# Reading a nanobody's interface with a protein-tyrosine-phosphatase

The target is a protein-tyrosine-phosphatase from Campylobacterales: MKSIIFVCLGNICRSSLAEGVANQRVKELGLNVKIESAGLSRYHNGEAPCALSQEIAKKHGLDISHQISQHTSEFDLGSFDLVVALDESNKKELLSMGLSNVKKLGDFGFGGKGVADLYYEPHKEEEVWEMVSVGVEKILEEMF

The starting binder is a nanobody (VHH): EVQLVESGGGLVQAGGSLRLSCVASGISIGFGTVAWYRQPPGNERDWVATINDRGAEYADSVKGRFTVSRDNAKNTLYLQMNSLEPEDTATYYCWDFFKSIWGQGTLVTVSS

Modelled complex:
């Protein structure tokens, strides 16, 4: 069984959305893939996804309200087939941990562009949705 | 329980100025991201300005004319609007990221 983990800073806006999108697409395609998400910070541990990410997901028929933010220390990141960073800062931190299986979500269709942090750029919610949706699709296409 | 209340809208001539206020209760707006949006008559809600711990950002259409600020002692978000144009006519809303809540809006009408 293949495994993917999405990692951003807080695990409430970006990687939580990516987990939800990936799980929905895996189910639609009948794939056997383990999908997780986590954050590089413990600050939001235990929180549900941010309201803005829940709203944009719901607009596209996806319910992510059940997810709970988790820190990367809850996982053996090296055991995943792919660790997907949401931006360059996330990727650099993951590589500094000695991981070799790290790609940016933006490497899959967006020339390596970082996914906007909705806390600072809340008006970019549709852009974030597009990048996550396309990126997840291309990741799954590449792995299968 | 958690409320955002906008005020300061009204009728103003082109080239004029207005200062909008958004008073928060039940939540602190001096902490985190808060924003102004506007909805022109018959159109979708558009982003105007955001303020957070990195500072303020503005939509291109208002940059240089509008200034967002906040007064933490009064738990109030402000929008100073200068050099107003008829295209600025809209209902103005404040929005809080943490709760994802909107105020009721305040109408600004700019006459030519």
């Amino acid at each position: 069984m293949k495994s993917i983990i999405f990692v951003c800073l807080g695990n409430i806006c970006r990687s939580s959305l990516a987990e939800g999108v990936a799980n929905q697409r895996v189910k639609e395609l009948g794939l056997n893939v383990k999908i997780e998400s986590a954050g590089l910070s413990r600050y939001h541990n235990g929180e549900a996804p941010c309201a803005l990410s829940q709203e944009i997901a719901k607009k596209h028929g996806l319910d992510i309200s059940h997810q709970i933010s988790q820190h990367t220390s809850e996982f053996d990141l090296g055991s995943f087939d792919l660790v997907v960073a949401l931006d360059e800062s996330n990727k650099k931190e993951l590589l500094s941990m000695g991981l070799s299986n790290v790609k940016k979500l933006g490497d899959f269709g967006f020339g390596g562009k970082g996914v906007a942090d909705l806390y600072y750029e809340p008006h970019k919610e549709e852009e974030v949705w597009e990048m996550v949706s396309v990126g997840v699709e291309k990741i799954l296409e590449e792995m299968f | 329980e958690v409320q955002l209340v906008e005020s300061g809208g009204g009728l103003v001539q082109a080239g004029g100025s207005l200062r909008l206020s958004c008073v928060a209760s039940g939540i602190s707006i001096g902490f985190g991201t808060v924003a102004w949006y506007r909805q022109p008559p018959g159109n979708e809600r558009d982003w105007v300005a955001t303020i957070n711990d990195r500072g303020a950002e503005y939509a291109d259409s208002v940059k240089g004319r509008f200034t967002v600020s906040r007064d933490n002692a009064k738990n109030t978000l402000y929008l100073q609007m200068n050099s107003l144009e008829p295209e600025d006519t809209a209902t103005y809303y404040c929005w809080d990221f943490f709760k994802s809540i909107w105020g009721q809006g305040t109408l600004v009408t700019v006459s030519s």

Much of the site is a target loop running from Leu118 to His123. The binder's CDR1 meets the target's Tyr119, CDR2 lies against Tyr120 and Pro122, and the framework touches His123. CDR3 contacts the same loop and reaches the target's Cys50 and Glu55. Residues are numbered sequentially along each chain, not by an antibody scheme.

All structures and binding changes described here are computational predictions, not experimental observations. Each step modifies the incumbent, the best design so far, and is judged against it.

## Around the target's Tyr119 and Tyr120

Step 1 changes the binder's Arg54 to Met in CDR2, and the variant scores far below the incumbent. Arginine lies against the target's Tyr120, whereas the methionine variant cannot be placed reliably on the target. Methionine is long and flexible but uncharged, so a favorable pairing of positive charge and aromatic ring may have been lost.

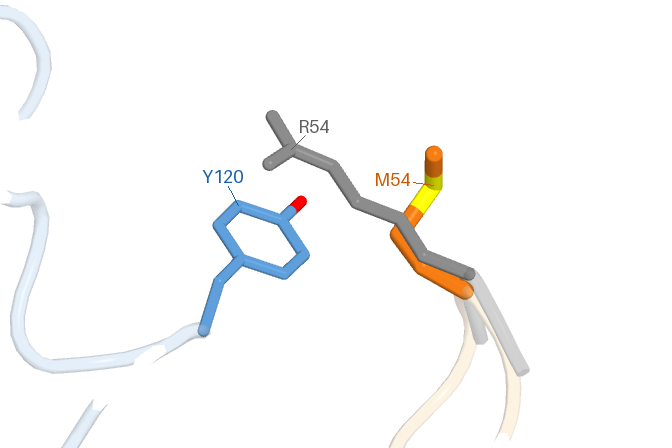
Binder Arg54 to Met beside target Tyr120, with the old side chain gray, the new one orange and the target blue. Throughout, dashed lines are the polar contacts of just the one model drawn; the text goes by what most predictions agree on, which may be fewer bonds.

Step 2, Phe97 to Trp in the binder's CDR3, is predicted to make binding far weaker. Phenylalanine sits against the target's Cys50, Leu118 and Tyr119, a largely hydrophobic patch suited to a nonpolar ring. With tryptophan, no dependable complex emerges, perhaps because the larger ring is harder to accommodate.

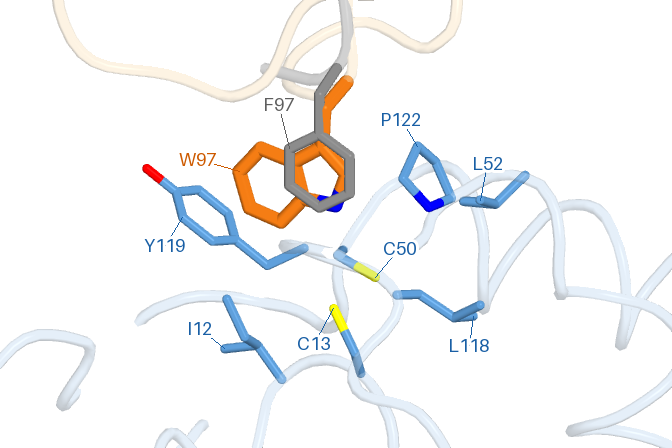
Binder Phe97 to Trp among target residues including Cys50, Leu118 and Tyr119.

In step 3, the binder's Arg54 to Lys scores below the incumbent. Lysine keeps both the positive charge and the contact with the target's Tyr120, and costs less than methionine. This suggests that charge helps, while arginine's flat guanidinium group suits the ring better than an amine does.

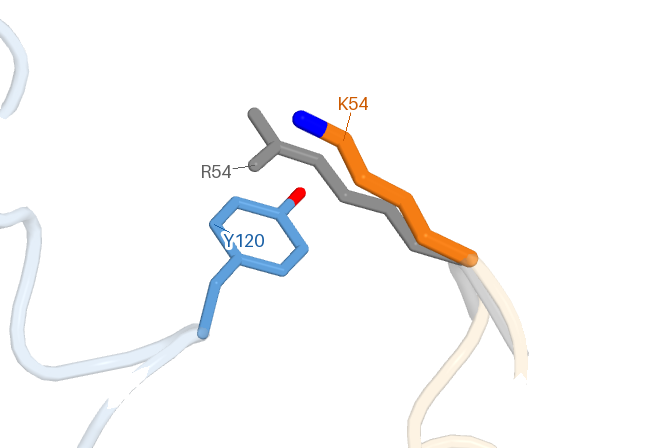
Binder Arg54 to Lys next to target Tyr120.

Step 4 changes the binder's Gly32 to Ser in CDR1, giving a design predicted to bind more tightly. Both residues only graze the target's Tyr119, so their contacts do not explain the gain. Serine allows fewer backbone conformations than glycine and may steady the loop. Ser32 is carried forward.

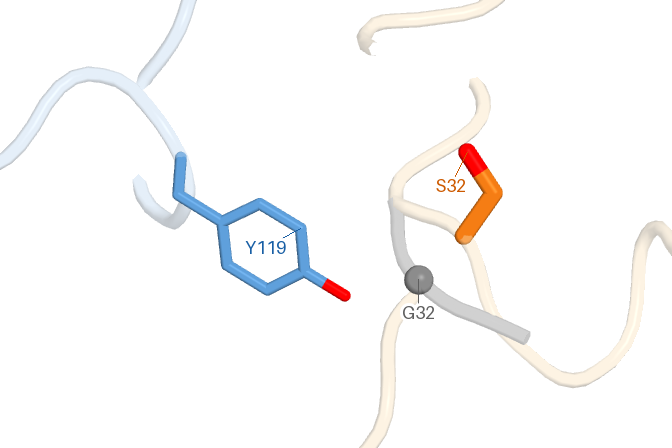
Binder Gly32 to Ser near target Tyr119.

## CDR2 and CDR3 along the target loop

Step 5 combines the binder's Thr50 to Leu in CDR2 with Phe97 to Tyr, and scores far below the incumbent. Before the change, Thr50 touches the target's Pro122, and Phe97 now reaches the target's Cys13 as well as its earlier partners. Afterwards the binder's placement is uncertain. Leucine adds bulk and tyrosine brings a hydroxyl to a mostly nonpolar patch; either could be responsible.

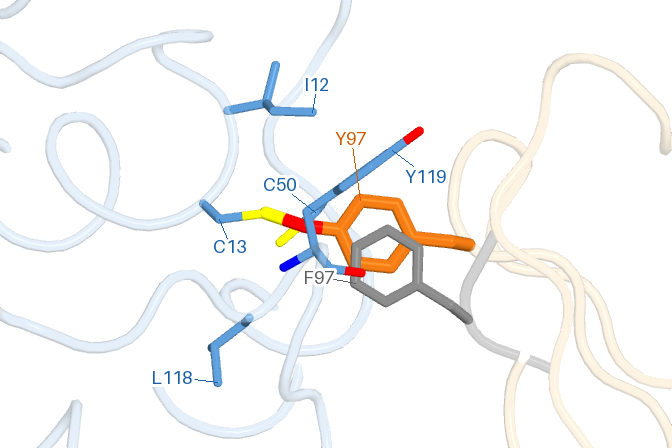
Binder Phe97 to Tyr with target Ile12, Cys13, Cys50, Leu118 and Tyr119.

With Asn52 to Ser in CDR2 and Phe97 to Trp, the binder of step 6 is predicted to bind more weakly. Serine retains asparagine's contact with the target's Tyr120, and tryptophan meets the same target residues as phenylalanine. Tryptophan can therefore be seated in this background, but keeping the same partners does not ensure an equally good fit. The contacts do not reveal which substitution is costly.

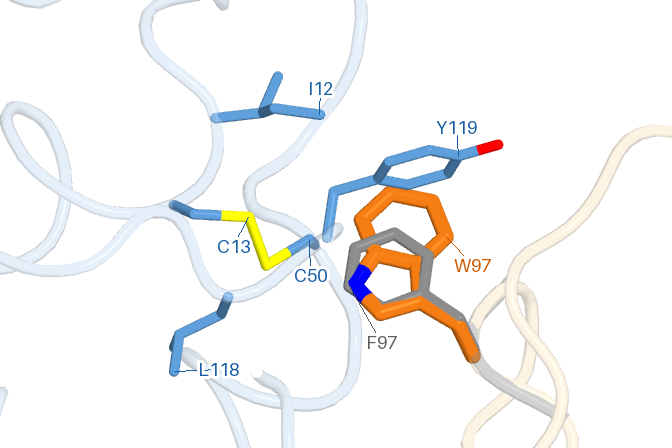
Binder Phe97 to Trp with target Ile12, Cys13, Cys50, Leu118 and Tyr119.

## The target's Tyr119 backbone and the surface near Cys50

Step 7 changes the binder's Thr33 to Ser in CDR1 and Ser100 to Pro in CDR3, and the pair scores above the incumbent. Like threonine, Ser33 touches the target's Tyr119 and hydrogen-bonds to its backbone. It loses contact with the target's Pro122 but adds a backbone hydrogen bond with Tyr119. Position 100 trades a hydrogen bond to the target's Glu55 for nonpolar contact with Ala51, in a target helix.

Elsewhere, the binder's Asp53 now meets the target's Tyr120, and its Phe98 meets the target's His44. Removing a methyl group or stiffening CDR3 may let the loops settle differently, though neither substitution can be credited alone. Both are kept.

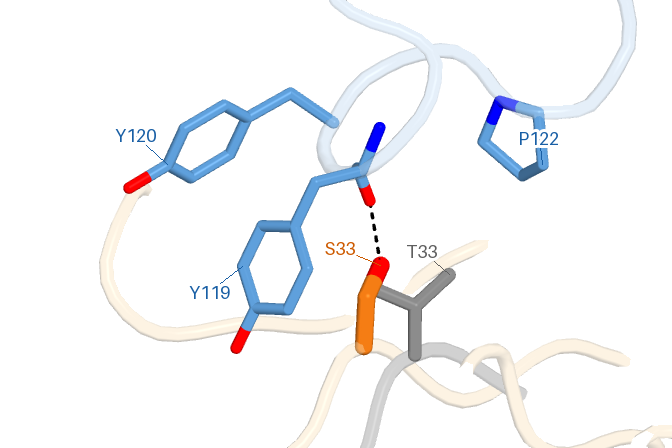
Binder Thr33 to Ser beside target Tyr119, Tyr120 and Pro122.

Step 8 pairs the binder's Ser32 to Arg with Phe97 to Leu, and predicted binding is much weaker. In the incumbent, Ser32 skims the target's Tyr119, while Phe97 contacts the target's Cys13, Cys50, Leu52, Leu118 and Tyr119. The variant has no trustworthy bound structure. Arginine might crowd CDR1, or leucine might fill the hydrophobic patch less completely than a ring.

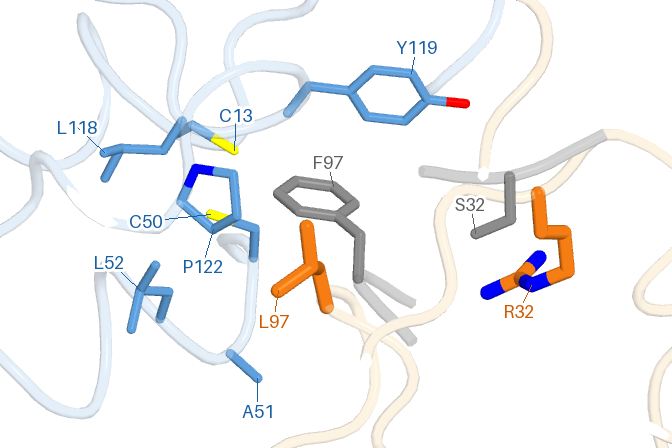
Binder Phe97 to Leu and Ser32 to Arg, with target residues including Cys50, Leu118 and Tyr119.

The binder's Asn52 to Ile and Phe97 to Leu, in step 9, together score far below the incumbent. A polar amide against the target's Tyr120 becomes a branched hydrocarbon, and the ring facing the target's Cys50 and Leu118 is again removed. The modelled complex is too uncertain to show what replaces either contact.

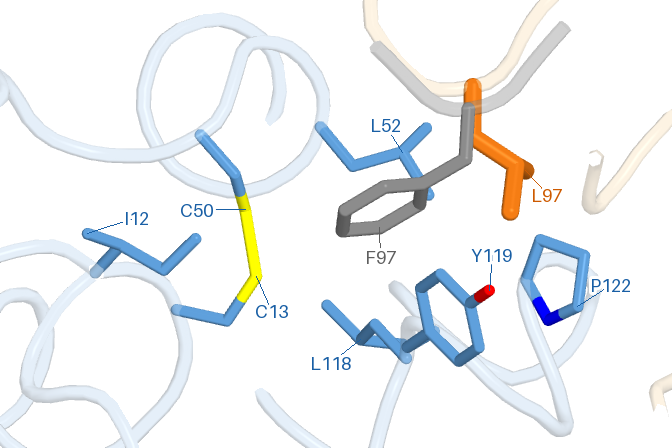
Binder Phe97 to Leu, overlaid on the earlier design's pose, near target Cys50, Leu118 and Tyr119.

Step 10 makes Arg54 to Lys and Phe97 to Leu, and this binder is predicted to bind far more weakly. The original residues contact the target's Tyr120 and hydrophobic patch, respectively; the variant finds no convincing placement. Lysine alone carries a smaller penalty in step 3, which points toward leucine, although the background differs and Leu97 is never tested by itself.

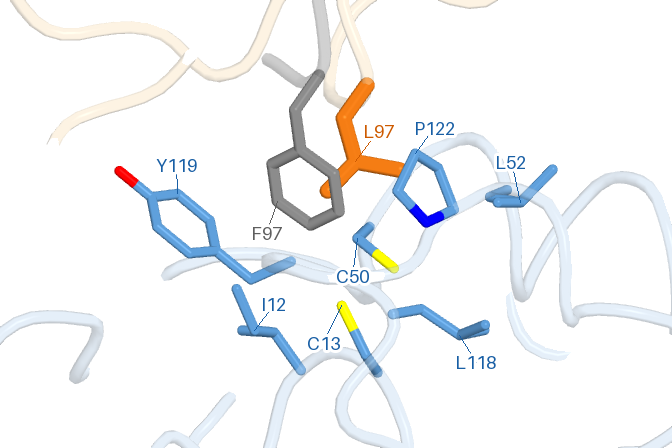
Binder Phe97 to Leu among target residues including Cys13, Cys50, Leu52 and Tyr119.

## CDR1 and CDR3 around the target's Tyr119

Step 11, the binder's Val34 to Leu in CDR1, scores far below the incumbent. Neither side chain makes consistent contact with the target. Yet the neighboring Ser33 loses its backbone hydrogen bond with the target's Tyr119, and the binder's Asp53 no longer rests against the target's Tyr120. The larger side chain plausibly disturbs the binder's own packing and shifts the residues that do make contact.

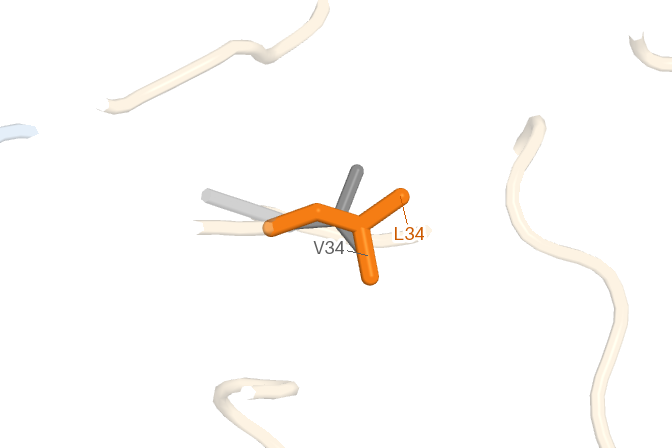
Binder Val34 to Leu, with no target residue close enough to draw.

Step 12 changes the binder's Phe31 to Asp in CDR1 and Phe98 to Trp in CDR3, and tighter binding is predicted. Position 31 only brushes the target's Tyr119, before and after. Trp98 keeps phenylalanine's contacts with the target's His44 and Tyr119 and extends to Ile12, while the binder's Asp53 loses its packing against the target's Tyr120. The broader ring is an appealing explanation, but replacing a little-used hydrophobic residue with aspartate could also contribute. Both substitutions join the incumbent.

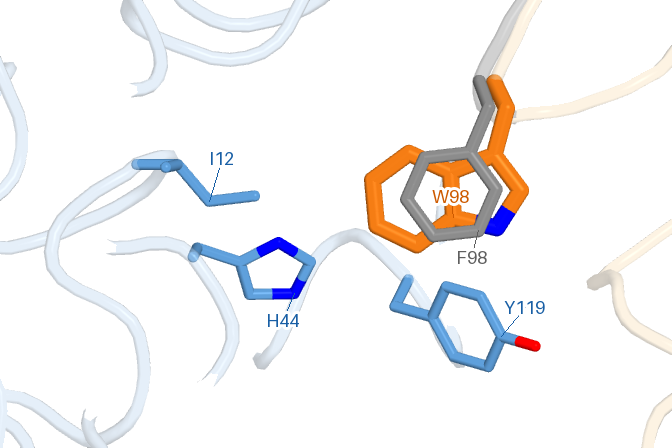
Binder Phe98 to Trp with target Ile12, His44 and Tyr119.

In step 13, a binder carrying Ser33 to Lys and Phe97 to Met scores far below the incumbent. Ser33 supplies hydrogen bonds to the target's Tyr119 and Phe97 covers the hydrophobic patch; with both replaced, the bound arrangement is unresolved. Lysine may be too long for such a close approach, and flexible methionine may be a poor stand-in for a rigid ring.

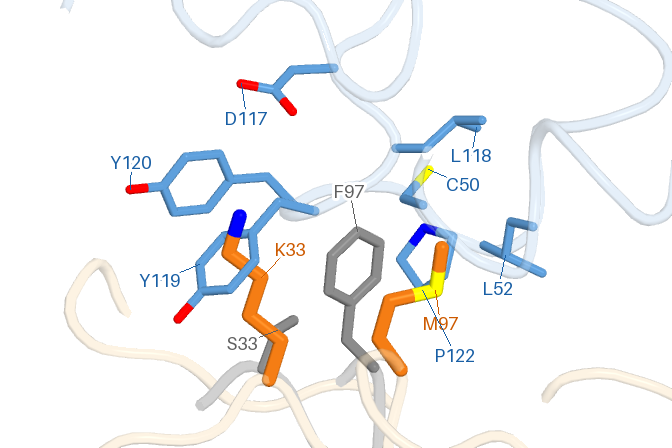
Binder Phe97 to Met and Ser33 to Lys, overlaid on the earlier design's pose, near target Cys50, Leu118, Tyr119 and Tyr120.

Step 14 returns the binder's Ser32 to Gly and changes Asn52 to Ser, and the result is predicted to bind more weakly. Position 32 still grazes the target's Tyr119 and position 52 still meets its Tyr120, so the contacts offer no explanation. The loss agrees with step 4's preference for Ser32, though Ser52 may share the cost.

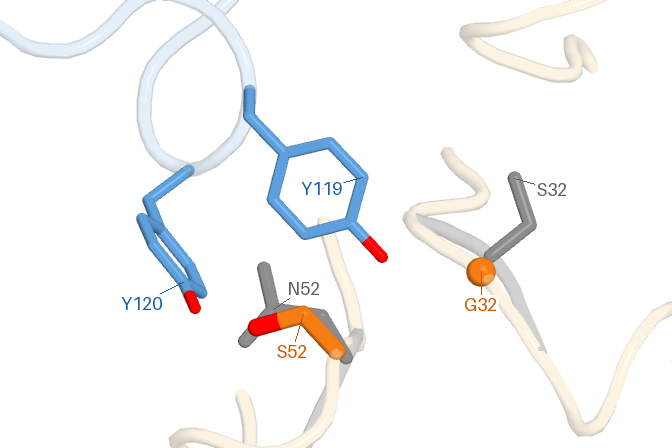
Binder Asn52 to Ser and Ser32 to Gly beside target Tyr119 and Tyr120.

Step 15, the binder's Ser32 to Tyr, scores far below the incumbent. Serine has only marginal contact with the target's Tyr119, yet the tyrosine variant cannot be positioned with confidence. A lightly engaged position may still have little room for a large ring.

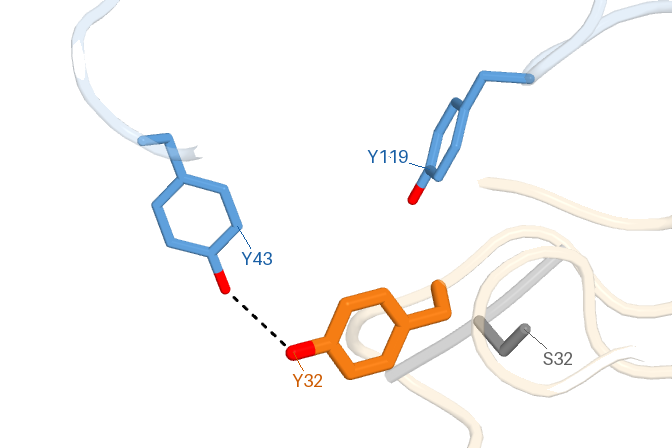
Binder Ser32 to Tyr near target Tyr43 and Tyr119.

## The whole interface

The best design is the one from step 12: EVQLVESGGGLVQAGGSLRLSCVASGISIGDSSVAWYRQPPGNERDWVATINDRGAEYADSVKGRFTVSRDNAKNTLYLQMNSLEPEDTATYYCWDFWKPIWGQGTLVTVSS

It carries Phe31 to Asp, Gly32 to Ser, Thr33 to Ser, Phe98 to Trp and Ser100 to Pro. It is predicted to bind far more tightly than the start, and its interface is modelled with confidence.

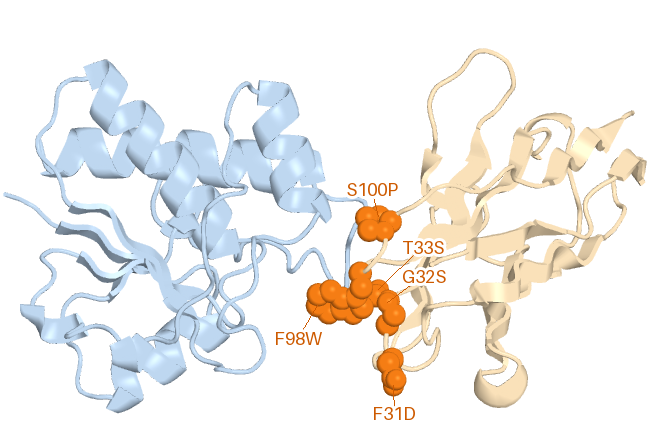
The final complex, with the target pale blue, the binder pale orange and side chains that differ from the start as orange spheres.

The predictions favor a binder that surrounds the target's Tyr119 with a small hydrogen-bonding residue at position 33 and aromatic rings in CDR3. Phenylalanine at 97 suits the target's Cys13, Cys50 and Leu118 patch, tryptophan at 98 spans its Ile12 and His44, and proline at 100 meets its Ala51. The choices at 31, 33, 98 and 100 are supported only in pairs.

Against the target's Tyr120, the predictions favor arginine at binder position 54, alongside Asn52 and Asp53, which hydrogen-bonds to that tyrosine in the final model. The binder's Thr50 and Trp95 cover the target's Pro122, and its Trp47 meets the target's His123.

The changes to avoid, on these predictions, are replacing the binder's Phe97 or Arg54, putting a bulky residue in place of Ser32, and enlarging Val34 to leucine, which appears to disturb the interface from behind.